Side-chain changes in a minibinder against phosphoheptose isomerase

A phenylalanine near the C-terminus of bacterial phosphoheptose isomerase marked the site studied here. Together with nearby leucines, prolines and an isoleucine it formed a nonpolar patch, bordered by a glutamate and by loops with exposed backbone. All structures and binding outcomes below came from a predictive model, and none was measured.

Target sequence: MQEHIRQLFSENIQTMIATGESLAGPLENAACVIVNNLISGGKVICCGDGATTALASHFAQLLLDQFETERPTLPAVALLPHNHSLQHCHNEDYLARQIKALGQHNDVLLVVSLTGTEPNLIKAVEAAVTNDMKVIALTVDNSGELSGLLNQQDVELKVPAHRPARIFECYTFLIHSLCELIDLTLFPQQGEI

Starting binder, 63 residues: MEIHGRRAREWAHFWVRKLARLEGLPPEEEERLLREVARADAETARALYARYRRAGALALRRR

A model of the two together, with the target as the first chain:
Amino acid sequence: MQEHIRQLFSENIQTMIATGESLAGPLENAACVIVNNLISGGKVICCGDGATTALASHFAQLLLDQFETERPTLPAVALLPHNHSLQHCHNEDYLARQIKALGQHNDVLLVVSLTGTEPNLIKAVEAAVTNDMKVIALTVDNSGELSGLLNQQDVELKVPAHRPARIFECYTFLIHSLCELIDLTLFPQQGEI
Amino acid sequence: MEIHGRRAREWAHFWVRKLARLEGLPPEEEERLLREVARADAETARALYARYRRAGALALRRR
Repeated sequence: MQEHIRQLFSENIQTMIATGESLAGPLENAACVIVNNLISGGKVICCGDGATTALASHFAQLLLDQFETERPTLPAVALLPHNHSLQHCHNEDYLARQIKALGQHNDVLLVVSLTGTEPNLIKAVEAAVTNDMKVIALTVDNSGELSGLLNQQDVELKVPAHRPARIFECYTFLIHSLCELIDLTLFPQQGEI
Repeated sequence: MEIHGRRAREWAHFWVRKLARLEGLPPEEEERLLREVARADAETARALYARYRRAGALALRRR
């Protein structure tokens, strides 16, 4: 039992180290994209699929409220999950329909994918691109379909992990890191270090 | 990139309130400053934001 527990911690730590080595630059770029969007009067639209819906909601809530440093509310919205309330669109289109209605050219889409092949997430990214929105995508290896939709102005945070549990842990860390970087940039309060 | 006027008003409001707590401004003076921010046009709001953001940062460093 305890040896397996130690292996779980070791796997998480090794995954986090690899993530830090590969994503420090892209993470800085993602924070800058969001900061510039907020400065220009735009909002952050957040979505996921299945379990990652919760991560998208968490990020939006931390922007609307605050993270760990006092600051004003920041404009964000988490898209409605699939719940059949949008009865006049196909199941794959329910996120895209919301983006078409809510998205503006200076908004940012933050999308959280576990596979890079989720049809509703692919349609969401396509809708964002059509609206000239910038996309920040949390992805994994072999996310080629979703990754292929991104252009040079977008940011992909591709986590080097295979187990969904380790990926979800890294995604949570990346979301919190984005919050901290945004706060450090826009509302420096002796936390500049 | 130039900050959007509405954003500047919202963030100037935050910094006025923060500065008031840090410097102990009288409530009537704080309210006057908040009213000035609220009615500012876009260019004035940008100037007030820059002013109060800087003042707040300096006050925080003195703590």

In the starting model, the binder's first helix laid W11, F14 and W15 against that phenylalanine, target F187, while binder K18 and R21 formed salt bridges with target E70. The binder's N-terminal loop ran past target I39, and its third helix reached target Q189. Each variant was made from the best design so far, the current lead, and compared with it.

The variant H4->L + R7->V + A50->L + L60->R came out far behind in the prediction. Binder H4 and R7 had hydrogen-bonded to the backbone around target I39 and G41, L60 had rested on target Q189, and A50 had made no steady contact. The variant could not be placed reliably, so no single mutation could be blamed.

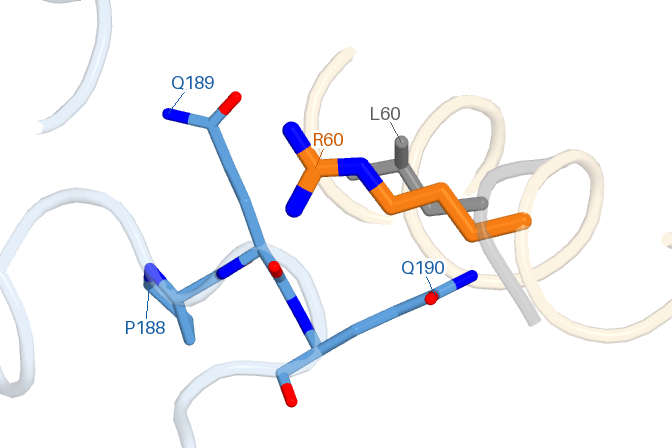
Binder L60->R overlaid on the earlier pose, with the old side chain gray, the new one orange and target P188, Q189 and Q190 blue. These views use one predicted model apiece and draw its polar contacts as dashes; the text goes by what most predictions agree on, which may be fewer bonds.

With R6->K + F14->K + L60->F, predicted affinity fell sharply, and no dependable pose emerged. Binder R6 had lacked a steady partner, but F14 had covered target E70, R71, P72 and F187. Replacing its flat ring with a flexible, charged chain may have cost that packing, although the change at binder position 60 could also have contributed.

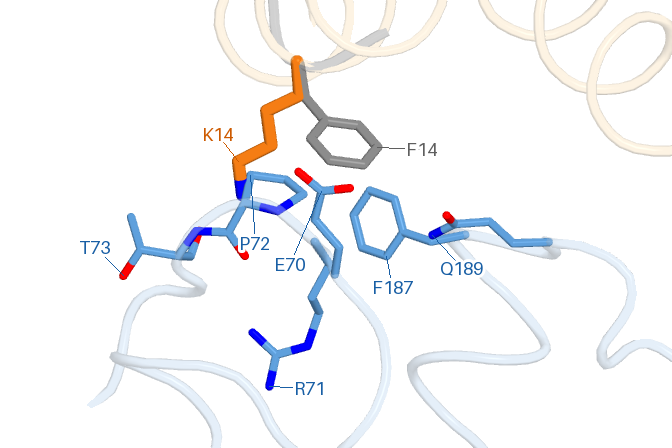
Binder F14->K superimposed on the earlier pose, beside target E70, R71, P72 and F187.

M1->V + H4->D + R53->F + L60->Q was superior by the score and became the current lead. In the N-terminal loop, binder V1 kept target I39 and exchanged N36 for S40, while D4 preserved the histidine's contacts. On the third helix, F53 settled against target P188, which the arginine had only grazed. Binder Q60 still lay on target Q189 but added hydrogen bonds to the backbone of P188 and Q190. A leucine side chain cannot make such bonds, so they were a plausible, though unisolated, source of the gain.

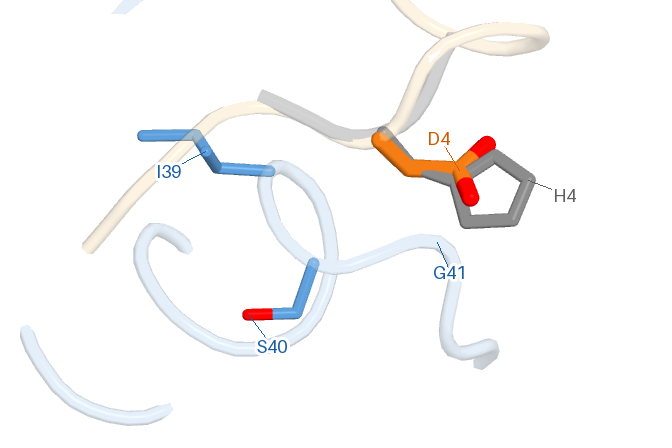
Binder H4->D next to target I39, S40 and G41.

Predicted binding was greatly reduced by V1->M + D4->R + W11->Y, and the binder's position became uncertain. Binder W11 had spanned target L38, I39, P72, L74, L186 and F187, a nonpolar surface that a smaller, more polar tyrosine would probably cover less well. The charge reversal at binder position 4 was another possible cause.

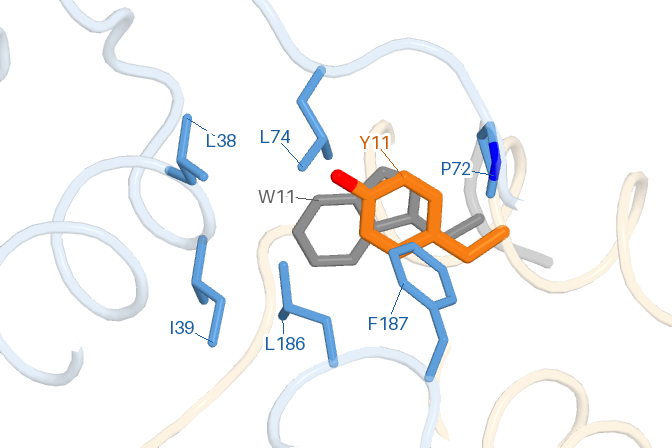
Binder W11->Y among target L38, I39, P72, L74, L186 and F187.

The combination I3->S + W15->Q + A57->V was far inferior by the score and gave no trustworthy pose. Binder I3 had leaned on target I39, and W15 on target F187 and P188, whereas A57 had no regular partner. Two nonpolar contact residues had thus become polar, which likely suited those surfaces poorly.

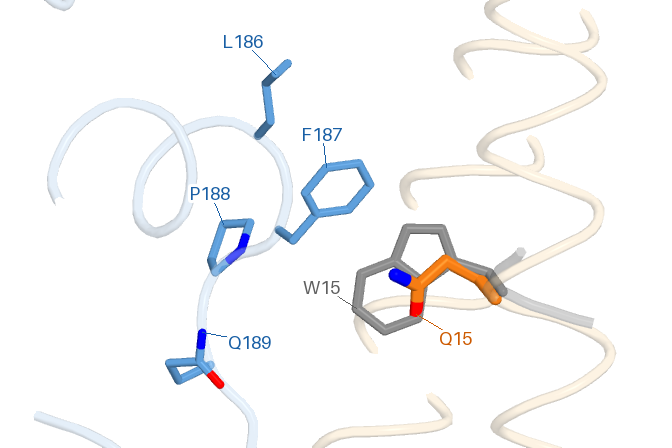
Binder W15->Q near target L186, F187, P188 and Q189.

For E2->Y + F14->H + W15->F + F53->L, predicted affinity fell steeply. The smaller binder H14 held target R71 and P72 but lost E70 and F187, and binder Q60 lost its hold on the target's tail. Binder F15 retained target F187, Y2 met target S40, and L53 touched target L186 and P188. These and other new contacts apparently did not make up for the losses.

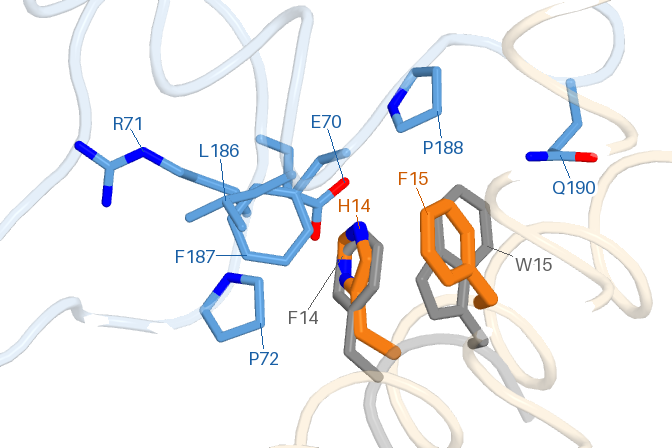
Binder F14->H + W15->F with target E70, R71, P72, F187 and Q190.

E2->L + R7->E + R21->K finished well behind in the prediction, without a reliable placement. Binder E2 had only brushed the target, but R7 had donated hydrogen bonds to the backbone of target L38, G41 and G42, where a glutamate might be repelled by carbonyl oxygens. Binder K21 kept a positive charge, but whether it still paired with target E70 was unknown.

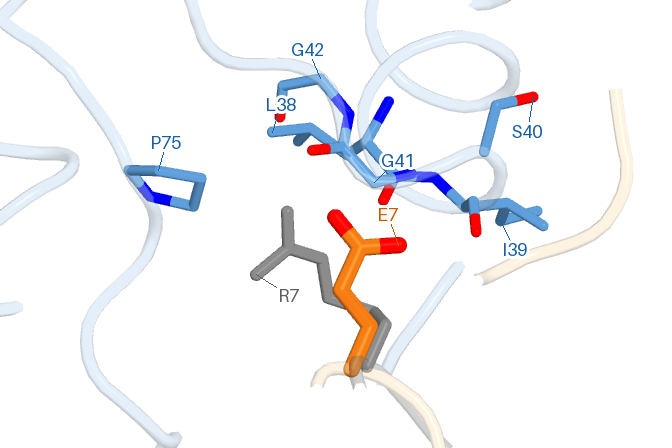
Binder R7->E laid over the earlier pose, near target L38, G41, G42 and P75.

Introducing I3->L + D4->S + R7->N strongly reduced predicted binding. All three original binder residues had met the target stretch from L38 to G42. The replacements were fairly mild, yet the model found no convincing pose, leaving the cause unresolved.

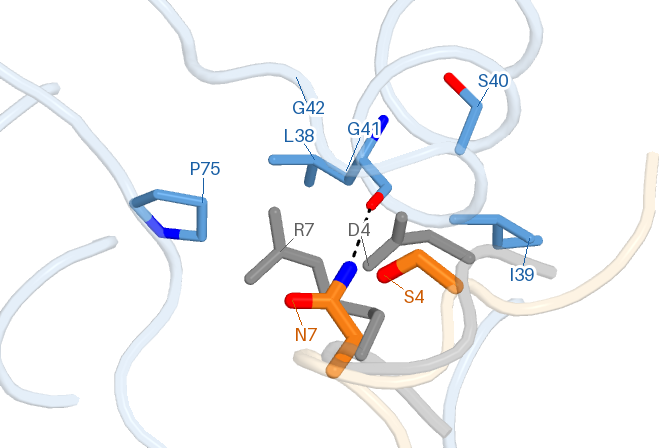
Binder R7->N + D4->S beside target L38 through G42 and P75.

The variant D4->G + A57->R + Q60->E proved markedly inferior by the score. Binder G4 kept the main-chain hydrogen bond to target I39 but no longer rested on S40 and G41, and binder E60 lost steady contact altogether. Binder R57 gained bonds to the backbone of target F187 and P188, while W11, F14 and W15 on the first helix each gave up some packing. New hydrogen bonds evidently did not guarantee a better interface.

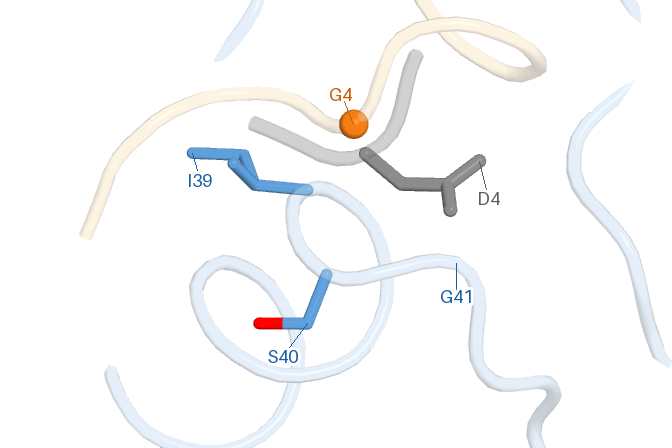
Binder D4->G alongside target I39, S40 and G41.

Predicted affinity dropped a long way with I3->L + R7->K + F53->L. Binder L3 stayed on target I39, K7 lay on target G41 and P75 without the arginine's hydrogen bonds, and L53 met target F187 instead of P188. Binder W11 also slipped off target L38 and I39, and F14 off target F187, suggesting that changes at the edges had loosened the aromatic centre.

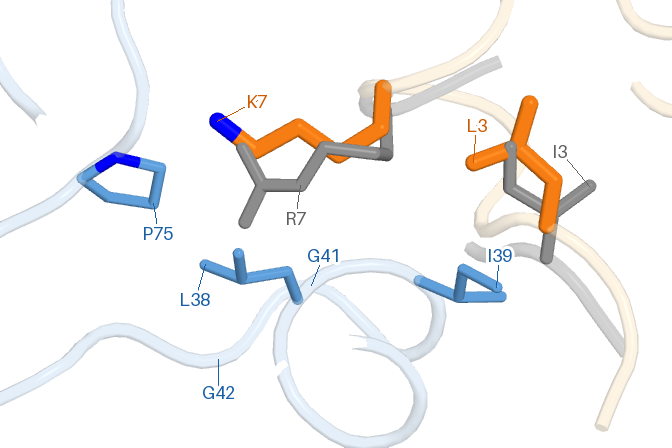
Binder R7->K + I3->L near target L38, I39, G41 and P75.

With R7->V + F14->W + A57->L, predicted affinity rose, and this variant became the current lead. Binder W14 covered the same target residues as the phenylalanine, E70, R71, P72 and F187, with a larger ring system, and L57 reached target P188, where alanine had made no steady contact. Added nonpolar packing was the likely benefit, though neither mutation was tested alone. Binder V7 only skimmed the target, so the hydrogen bonds of R7 were dispensable in this setting.

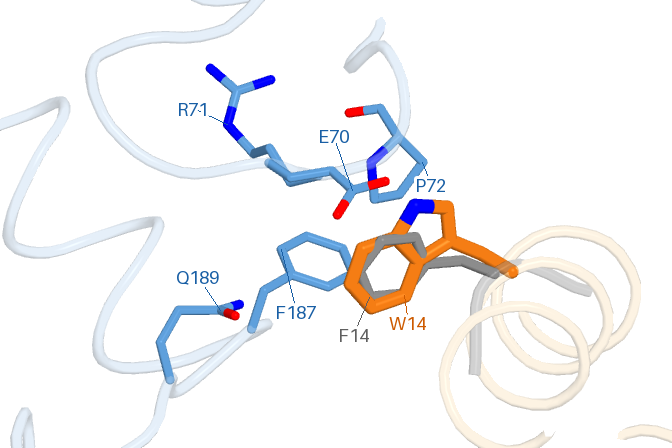
Binder F14->W against target E70, R71, P72 and F187.

V7->I + Y49->W + L57->A came out behind in the prediction. Binder I7 gained contact with target G41, while W49 lost the tyrosine's faint touch on target L186. Binder A57 scarcely reached target P188, consistent with the leucine's packing on that proline ring having been useful.

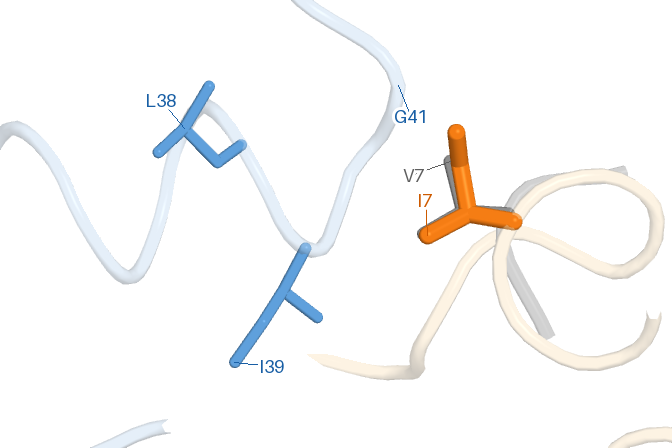
Binder V7->I beside target L38, I39 and G41.

After R6->H + W15->L + K18->Y + Q60->Y, predicted binding was much reduced, and the binder shifted on the target. Binder L15 touched target P188 instead of F187, Y18 gave up the salt bridge to target E70, and H6 made no steady contact. Binder Y60 lay along target Q189 to G191 without the glutamine's hydrogen bond to P188. The tyrosines' packing on the tail seemed a poor exchange for the lost polar and aromatic contacts.

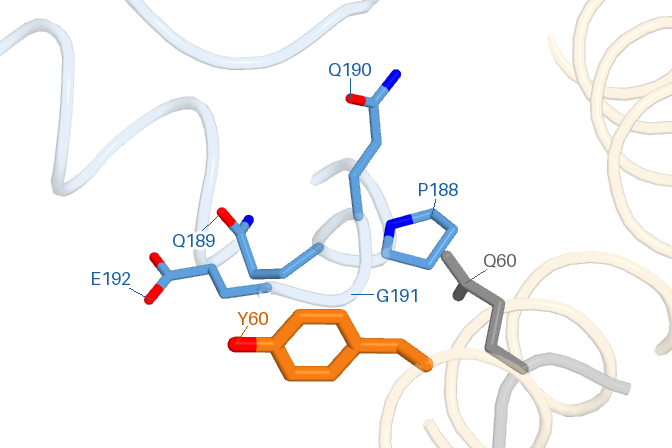
Binder Q60->Y along target P188 through E192.

The set E2->A + I3->Q + R6->K + R63->K was far inferior by the score, with no well-defined pose. Binder E2, R6 and R63 had made only glancing contacts, whereas I3 had sat against target I39. Putting a polar amide into that isoleucine pairing was a reasonable suspect, but an unproven one.

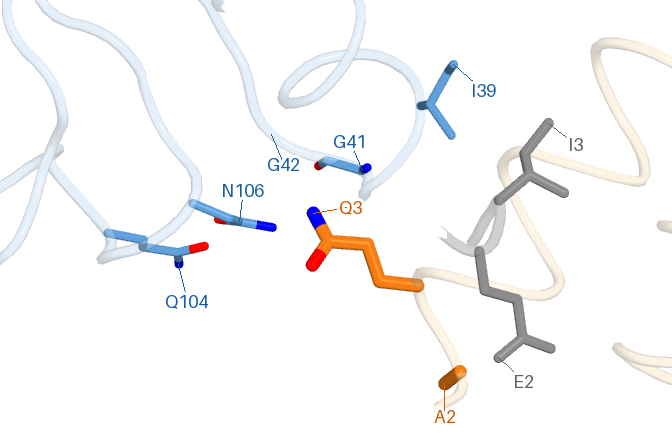
Binder I3->Q + E2->A placed on the earlier pose, near target I39, G41, Q104 and N106.

E2->L + I3->A + W14->E brought a large fall in predicted affinity and left the pose uncertain. Alanine shortened the binder side chain facing target I39. Binder E14 replaced a broad ring with a negative charge where the tryptophan had met target E70, so both lost packing and repulsion may have played a part.

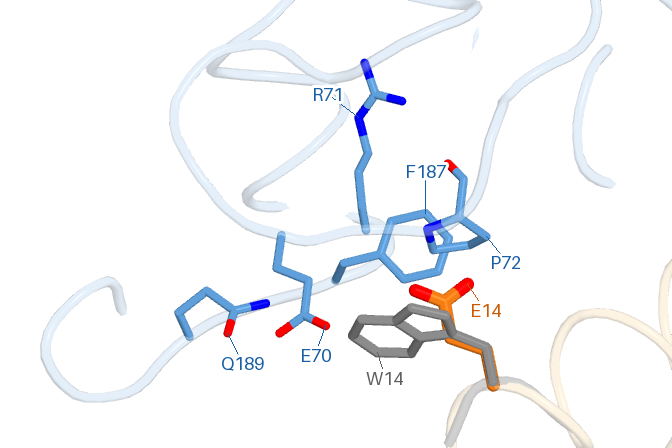
Binder W14->E overlaid on the earlier pose, with target E70, R71, P72 and F187.

Predicted binding was reduced with F53->Y + Q60->K + R61->L. Binder Y53 kept target P188 and added contact with L186 and a bond to the T185 backbone, while binder position 61 remained out of steady contact. Binder K60 stayed against target P188 and Q189 but lost the hydrogen bonds made by Q60, which may have outweighed the tyrosine's additions.

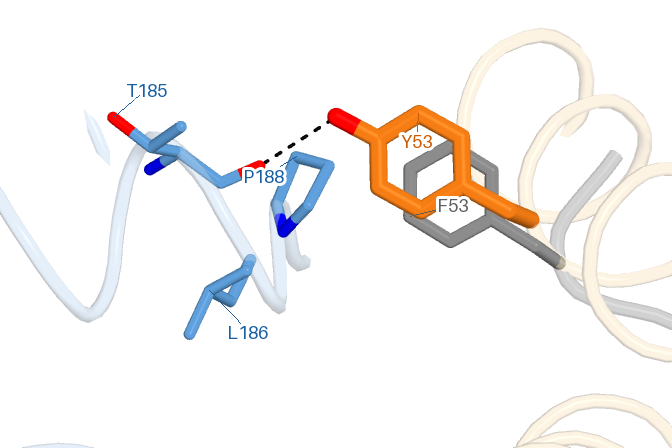
Binder F53->Y near target T185, L186 and P188.

G5->P + F53->R + R61->N came out ahead in the prediction and became the current lead. The restored binder R53 traded packing on target P188 for hydrogen bonds to the backbone of T185 and L186, at a helix end where free carbonyls generally suit a positive donor. Binder N61 made a new bond to the backbone of target G191. Binder P5 had no steady contact but may have stiffened the start of the first helix. The three contributions could not be separated.

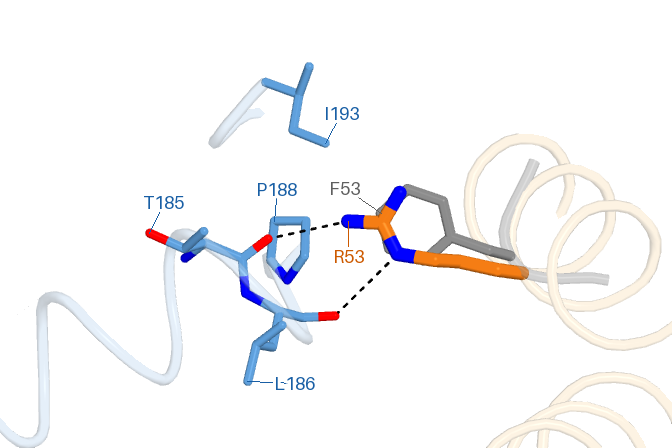
Binder F53->R with target T185, L186, P188 and I193.

With D4->F + W15->Y + Q60->L, predicted affinity fell heavily. Binder F4 and Y15 kept their predecessors' partners, but L60 could not maintain the hydrogen bond to target P188. Binder W11 also lost target L38, and W14 lost target F187, so the harm may have extended to the centre of the interface.

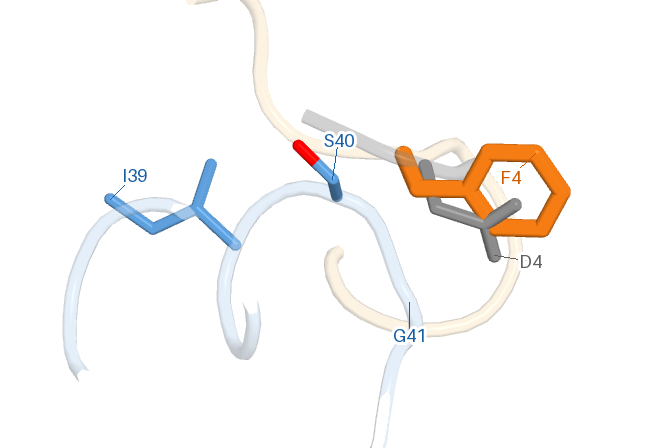
Binder D4->F beside target I39, S40 and G41.

The best design overall was the lead produced by G5->P + F53->R + R61->N. It differed from the start by M1->V + H4->D + G5->P + R7->V + F14->W + A57->L + L60->Q + R61->N, was far superior to it by the score, and had a confidently predicted interface.

Final sequence: VEIDPRVAREWAHWWVRKLARLEGLPPEEEERLLREVARADAETARALYARYRRAGLLAQNRR

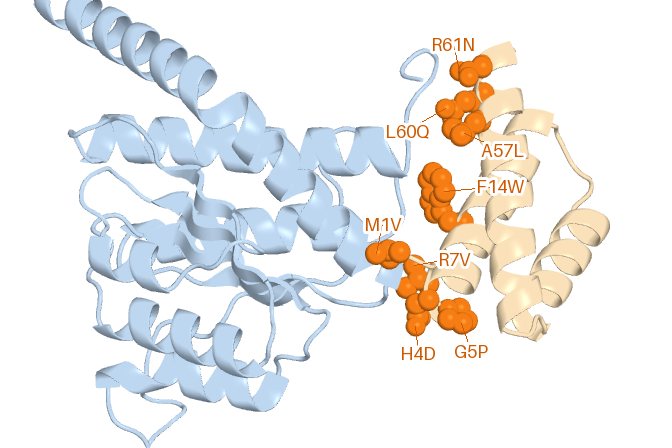
The final complex, with the target pale blue, the binder pale orange and the side chains that differ from the start as orange spheres.

The predictions favored an aromatic centre on the binder's first helix: W11 across the nonpolar patch, W14 between target P72 and F187, and W15 on target F187, with binder R21 pairing with target E70 at the rim. Beside target I39 they favored binder I3 and D4, while position 7 could be as small as valine. On the third helix they favored a nonpolar L57 against target P188 and hydrogen-bonding side chains facing the target's backbone, namely Q60, R53 and N61, although phenylalanine at position 53 also appeared in successful variants.

The predictions disfavored variants that shrank the central aromatics or made them polar, put a charge at binder position 14, or replaced binder I3, D4 or Q60. Because mutations always came in groups, these preferences remained inferences. A recurring pattern was that extra contacts at the edges did not raise predicted affinity when the central rings lost their hold on target L38 or F187.